# A helical minibinder along the surface of RelE

The starting design was a 94-residue minibinder that laid its first, third and fourth helices against RelE, an addiction module toxin from Bacteroidota. All structures and outcomes here were computed rather than measured, so every ranking is a prediction about the interface.

Target sequence: MSFNINYTPFFEKEFKKLYKKHRSLKDDLNKLINQLAENPQAGESIGNDCYKIRMSISSKGKGKSGGARIITHVKFVNEKVFLVSIYDKSDISTIAEEQILIRLQNIK

Starting binder: LSEAERVRRYRKPGRLIARQIRSALAEVTPEDMSPERLARVEKRFSAIMARVEASNDLAELISLGNQLEQVNVEVLSALYDNFDQAANEFLSSQ

In silico complex, binder last:
Amino acid sequence: MSFNINYTPFFEKEFKKLYKKHRSLKDDLNKLINQLAENPQAGESIGNDCYKIRMSISSKGKGKSGGARIITHVKFVNEKVFLVSIYDKSDISTIAEEQILIRLQNIK
Amino acid sequence: LSEAERVRRYRKPGRLIARQIRSALAEVTPEDMSPERLARVEKRFSAIMARVEASNDLAELISLGNQLEQVNVEVLSALYDNFDQAANEFLSSQ
Repeated sequence: MSFNINYTPFFEKEFKKLYKKHRSLKDDLNKLINQLAENPQAGESIGNDCYKIRMSISSKGKGKSGGARIITHVKFVNEKVFLVSIYDKSDISTIAEEQILIRLQNIK
Repeated sequence: LSEAERVRRYRKPGRLIARQIRSALAEVTPEDMSPERLARVEKRFSAIMARVEASNDLAELISLGNQLEQVNVEVLSALYDNFDQAANEFLSSQ
């Protein structure tokens, strides 16, 4: 069973911001998306059917650990995974739960 | 869980999103946004933040947070939408 990956406007803009700085990000995300379609609950559960997934930024060098974090929201009934946020861990430590909840109100 | 606690919790993201918007606005050039458009965005942003700091209404604070996310998207779009066609093609390929 394969889930459909959906981008939120928030994720799209954050992705473009990071992609300008990190040119591997397109390829890095594409690999993660393929995994996520088959395993929609990948990552650490953070409540509200949301997960935090670690993703290496390959153009930074040095292995697959560290780099970016992606916040997902899974709508199991619809077989969809929404990408809510992407950020570089070196830029911010995390996204606040209340900001995630506000973003979820734009996902119907 | 009290109403007062929920109000405090939802004012916090307004302030956090506002810091993100200010950081993005500091990067804006006239090529990203016309001076007229920038002035409208800054006026809207300031008006929203005045309400965030004054409101004690949970529903209003949630709505203001959403309005701030829309401002954030608009500013980031101005900075990054036209930078690289490859990103646009990738995002649209789903």

The binder's helix 1 sat against the target's Glu98, Gln99 and Ile102. Helix 3 ran from the target's Asn106 across Pro9 and Phe10 to a row of lysines: Lys13, Lys16, Lys17 and Lys20. A loop then passed the target's Tyr19 and Arg23 and led into helix 4, which rested on its Tyr7, Phe15 and Leu29.

## The loop and helix 1

The first candidate put valine in place of Phe83 and scored above the starting design. The phenylalanine had leaned from the loop onto the target's Lys20 and Arg23, whereas valine lay against Lys16 and Tyr19. A compact side chain may have let the loop settle differently. This became the running best.

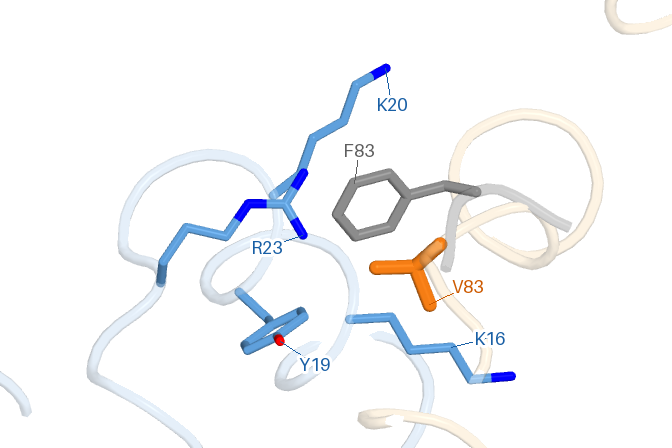
Valine in place of Phe83, with the old side chain gray, the new one orange, and the target's Lys16, Tyr19, Lys20 and Arg23 blue. These views use one predicted model apiece and draw its polar contacts as dashes; the text follows the consensus of the predictions, so the two can differ.

Arginine in place of Pro13, with tyrosine in place of Ile62, ranked far worse. Pro13 had rested on the target's Glu98 and Ile102, while Ile62, on helix 3, had grazed its Gln105. No reliable pose emerged, so crowding by the larger replacements is only a guess.

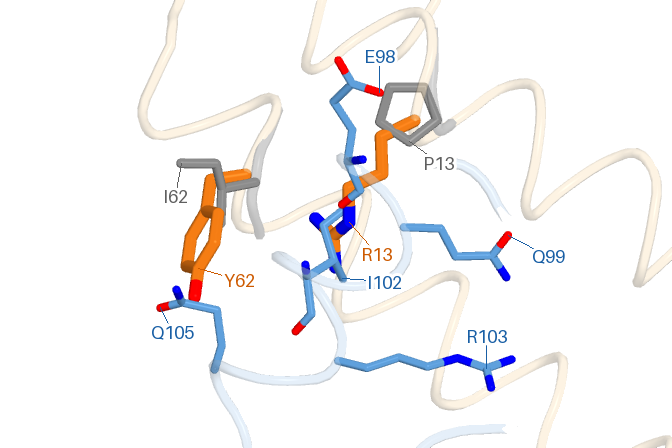
Arginine in place of Pro13 and tyrosine in place of Ile62, laid onto the earlier pose by the target's Glu98, Ile102 and Gln105.

The next candidate combined histidine in place of Pro13, valine in place of Leu16 and tyrosine in place of Leu76, and it scored far below the running best. His13 and Tyr76 kept their predecessors' partners, and Val16 gave up only a faint touch on the target's Ala96. Elsewhere, helix 3 gained contact with the target's Ile102, but helix 1 lost a salt bridge to Glu97 and its hold on Gln99. Helix 1 may have shifted, though no single edit can be blamed.

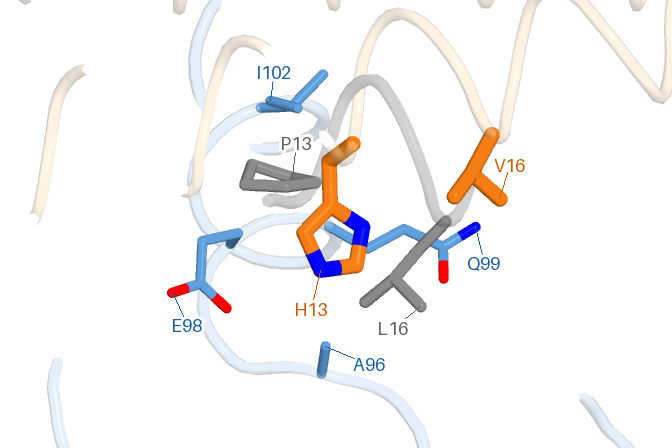
Histidine in place of Pro13 and valine in place of Leu16, near the target's Ala96, Glu98, Gln99 and Ile102.

## Helix 4 and its neighbors

Phenylalanine in place of Val83, together with serine in place of Ala86, ranked better, and both edits were carried forward. The restored ring kept valine's contacts with the target's Lys16 and Tyr19 and added Lys20. Serine, like alanine, only brushed the target's Tyr19 and Lys26. Ser86 was now the sole difference from the start, which suggests that it helped, although its contacts did not show how.

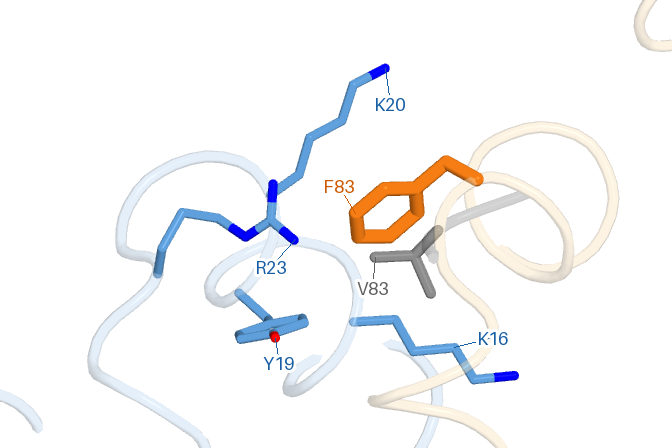
Phenylalanine in place of Val83, beside the target's Lys16, Tyr19, Lys20 and Arg23.

With isoleucine in place of Phe90, the design scored far below the running best. The ring had spread across the target's Phe15, Lys26, Leu29 and Asn30, but isoleucine merely skimmed Tyr7 and Asn30. Being hydrophobic was apparently not enough without the ring's reach and flat face.

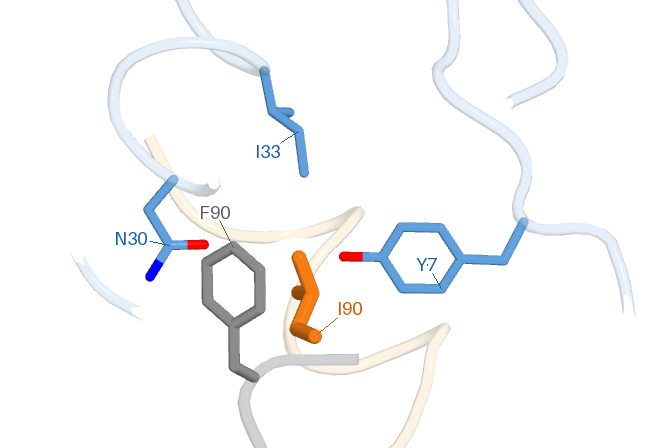
Isoleucine in place of Phe90, with the old binder laid onto the new pose near the target's Tyr7, Asn30 and Ile33.

Phenylalanine in place of Gln70, isoleucine in place of Ala87 and phenylalanine in place of Leu91 together scored above the running best. Gln70 had made no lasting contact, whereas Phe70 reached from helix 3 to the target's Pro9, Phe10 and Asn106. Ile87 kept alanine's contact with the target's Tyr19 and added Phe15, Lys16 and Lys26. Phe91 retained the target's Tyr7, Glu12, Phe15 and Lys16 and picked up Phe11.

Covering more nonpolar surface probably helped, though the credit cannot be divided. The binder's Asp84 also gained a hydrogen bond to the target's Tyr19. All three edits passed into the running best.

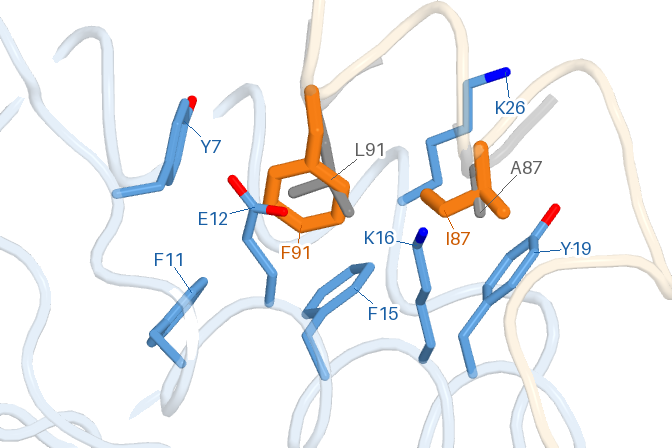
Phenylalanine in place of Leu91 and isoleucine in place of Ala87, among the target's Tyr7, Phe11, Phe15, Lys16 and Tyr19.

## Across the three helices

A candidate with glutamate in place of Tyr10 and tyrosine in place of Asp84 ranked far worse. Tyr10 had lain against the target's Glu98 and Ile102, and Asp84 had bonded to its Tyr19 and Arg23. The variant could not be placed with confidence. Setting an acid beside Glu98 and removing the acid that paired with Arg23 were both plausible costs.

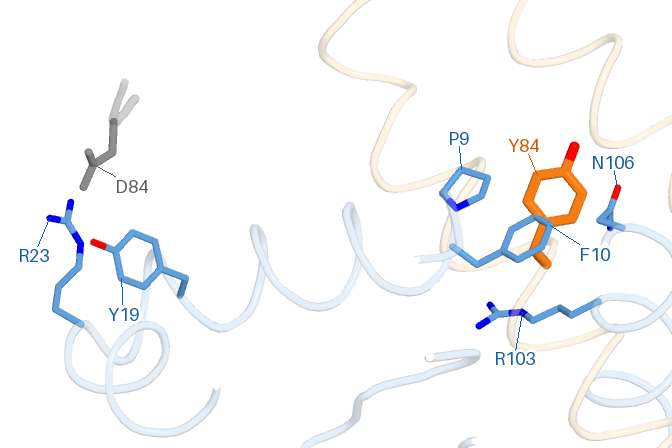
Tyrosine in place of Asp84, laid onto the earlier pose, with target residues including Tyr19 and Arg23.

Lysine in place of Tyr10, on its own, also scored far below the running best. A positive charge might seem to suit the target's Glu98, yet no dependable pose was found. The likely loss was the aromatic ring's packing against Glu98 and Ile102, which a flexible lysine would imitate poorly.

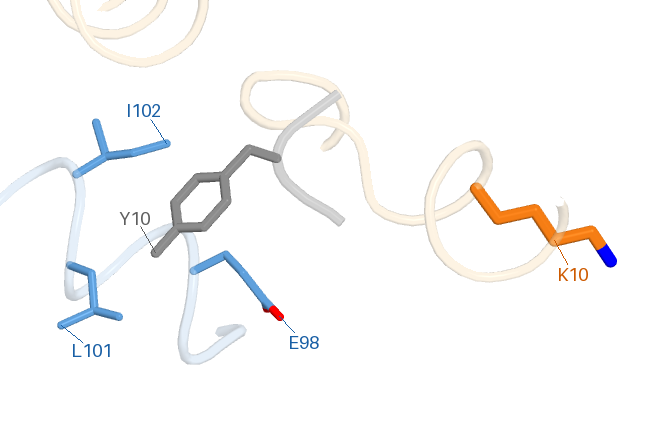
Lysine in place of Tyr10, laid onto the earlier pose by the target's Glu98, Leu101 and Ile102.

Next came serine in place of Asn66 and leucine in place of Phe91, a pairing that ranked worse. Serine preserved the hydrogen bond to the target's Asn106. Leucine kept the target's Tyr7 but left Phe11, Glu12, Phe15 and Lys16 for Lys26, Leu29 and Asn30, and the binder's Asp81 lost its salt bridges. The loop and helix 4 seemed to have slipped, although leucine had not sat this way in the starting design.

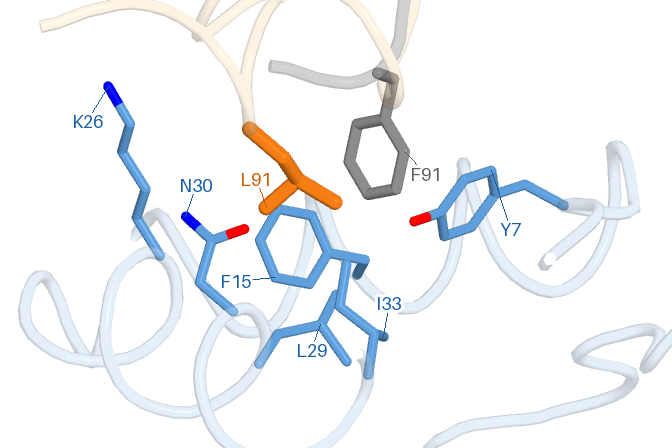
Leucine in place of Phe91, with the old binder laid onto the new pose near the target's Tyr7, Phe15, Lys26, Leu29 and Asn30.

Valine in place of Tyr10 plus arginine in place of Phe70 scored below the running best. Neither newcomer kept up contact with the target, so the aromatic packing on its Ile102 and on its Pro9 and Phe10 was gone. The binder's Lys12 formed a salt bridge with the target's Glu98, which may have softened the loss.

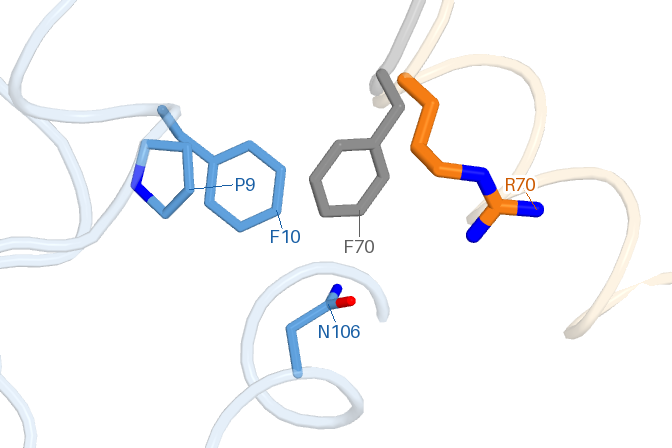
Arginine in place of Phe70, near the target's Pro9, Phe10 and Asn106.

## From the lysine row to the Leu29 patch

Tryptophan in place of Asp81, tryptophan in place of Phe90 and lysine in place of Phe91 made a candidate that ranked far worse. Asp81 had paired with the target's Lys13 and Lys16, while the phenylalanines had covered its Leu29 and Phe15 patches. Lost salt bridges, excess bulk and a charge on nonpolar surface were all possible causes, with no trustworthy pose to tell them apart.

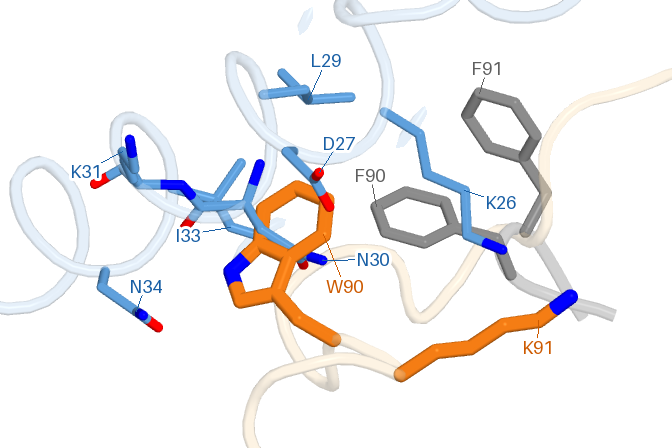
Tryptophan in place of Phe90 and lysine in place of Phe91, laid onto the earlier pose by the target's Lys26, Leu29, Asn30 and Ile33.

With aspartate in place of Tyr80 and glutamate in place of Phe90, the design scored far below the running best. Tyr80 had stretched along the target's Lys16, Lys17 and Lys20, whereas aspartate made only a salt bridge to Lys20. Glu90 traded packing around the target's Leu29 for a hydrogen bond to Tyr7, and the binder's Ser77 and Asp81 lost their bonds to the target's Lys13. The new polar contacts apparently could not replace the rings, perhaps partly because lysines offer long carbon stems to pack against as well as charges.

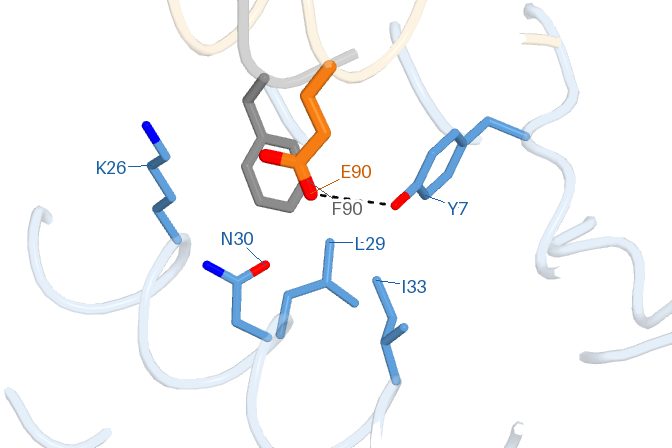
Glutamate in place of Phe90, beside the target's Tyr7, Lys26, Leu29 and Asn30.

Valine in place of Phe83, tried again on this running best, ranked about the same. Valine held on to the target's Tyr19 and Lys20 but let go of Arg23. The binder's Ser86 lost a hydrogen bond it had by then acquired to the target's Lys26, and its Asp81 drew near the target's like-charged Glu12. The edit's earlier benefit thus seemed to depend on its surroundings, and Phe83 stayed.

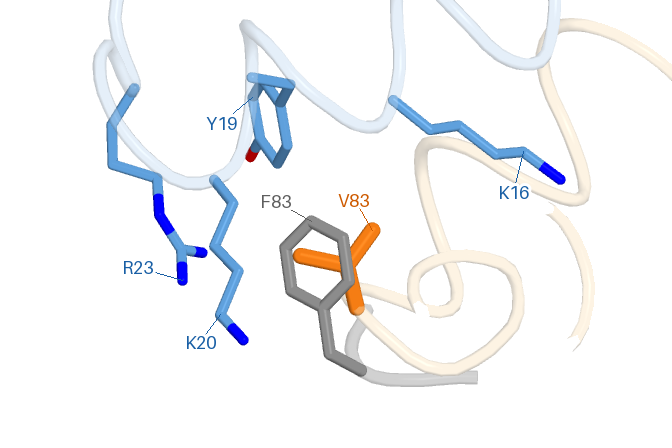
Valine in place of Phe83, with the target's Lys16, Tyr19, Lys20 and Arg23.

Tyrosine in place of Phe90 ranked far worse. The edit added just a hydroxyl to the ring lying on the target's Lys26, Leu29 and Asn30, yet it left the pose uncertain. The site may have lacked either room or a hydrogen-bond partner for that group.

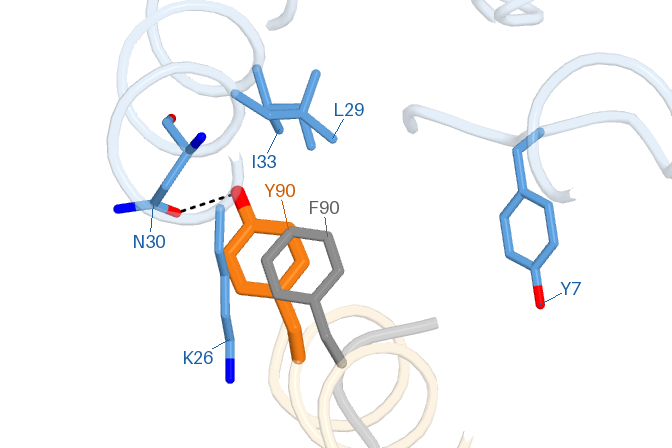
Tyrosine in place of Phe90, near the target's Tyr7, Lys26, Leu29, Asn30 and Ile33.

## Polar contacts along helix 3 and the loop

Another candidate carried serine in place of Asn66, methionine in place of Asp84 and threonine in place of Phe90, and scored far below the running best. It gave no convincing pose. Serine had earlier kept the bond to the target's Asn106, so suspicion fell more on methionine, which has no charge to offer the target's Arg23, and on threonine, which is much smaller than the ring it replaced.

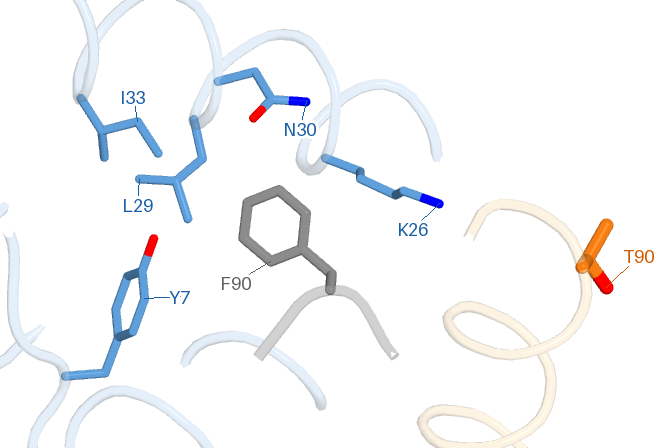
Threonine in place of Phe90, laid onto the earlier pose by the target's Tyr7, Lys26, Leu29 and Asn30.

Putting lysine in place of Tyr80 and threonine in place of Asp81 made the design rank far worse. The old pair had met the target's lysine row with a ring and a negative charge. The new pair removed both and brought in a positive charge, so repulsion was a reasonable explanation, though the pose was too uncertain to show it.

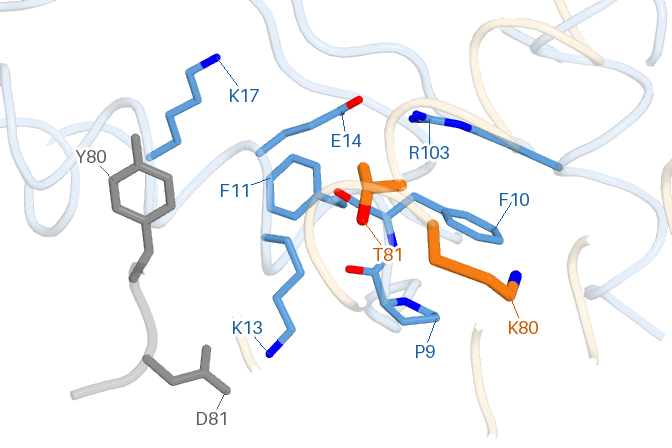
Lysine in place of Tyr80 and threonine in place of Asp81, laid onto the earlier pose, with target residues including Lys13, Glu14 and Lys17.

Histidine in place of Tyr10, alongside glutamine in place of Glu69, scored far below the running best. Glu69 had touched the target's Phe10, hydrogen-bonded to Gln99 and formed a salt bridge with Arg103. Glutamine has a similar shape without the charge, and histidine is smaller and more polar than tyrosine. Either could have mattered, and no reliable complex was predicted.

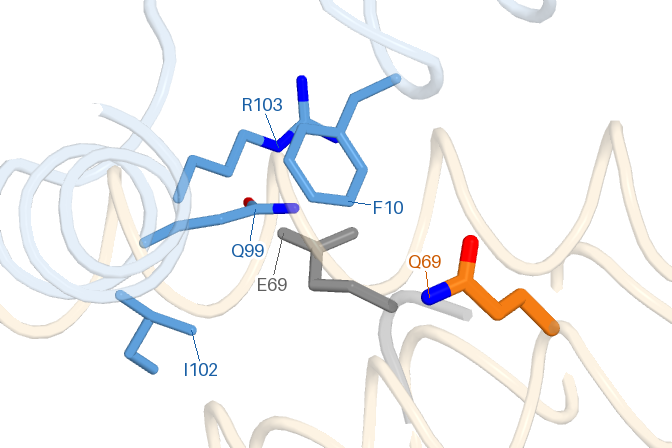
Glutamine in place of Glu69, laid onto the earlier pose by the target's Phe10, Gln99, Ile102 and Arg103.

## The whole interface

The overall best was the sixth candidate, which differed from the start at Phe70, Ser86, Ile87 and Phe91. It ranked far better than the starting design, and its interface was predicted with confidence.

Final binder: LSEAERVRRYRKPGRLIARQIRSALAEVTPEDMSPERLARVEKRFSAIMARVEASNDLAELISLGNQLEFVNVEVLSALYDNFDQSINEFFSSQ

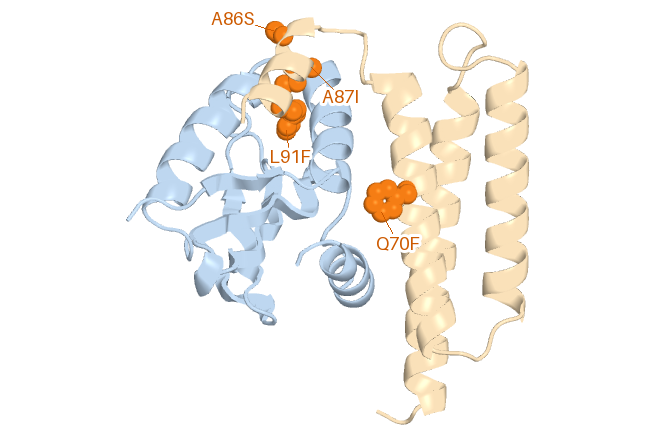
The final complex, with the target pale blue, the binder pale orange and the side chains that differ from the start as orange spheres.

The predictions favored a binder that covered RelE's nonpolar patches with closely fitted side chains. Single edits made the clearest cases for Phe90 against the target's Leu29, where neither isoleucine nor tyrosine would do, and for Tyr10 against the target's Ile102. Phe70, Ile87 and Phe91 were favored as a group, over the target's Phe10, Tyr19 and Phe15. Serine suited binder position 86, and position 83 accepted phenylalanine or valine.

Along the target's basic surface, the favored design kept Tyr80 on the lysine row and set binder acids opposite target bases: Glu69 with Arg103, Asp81 with Lys13 and Lys16, and Asp84 with Arg23. Those binder positions, like Pro13, were only edited in combination, so their individual weight is less certain. The predictions argued against removing those acids, adding bulk at Pro13, bringing positive charge to the lysine row, or trading the interface's aromatic rings for charged side chains.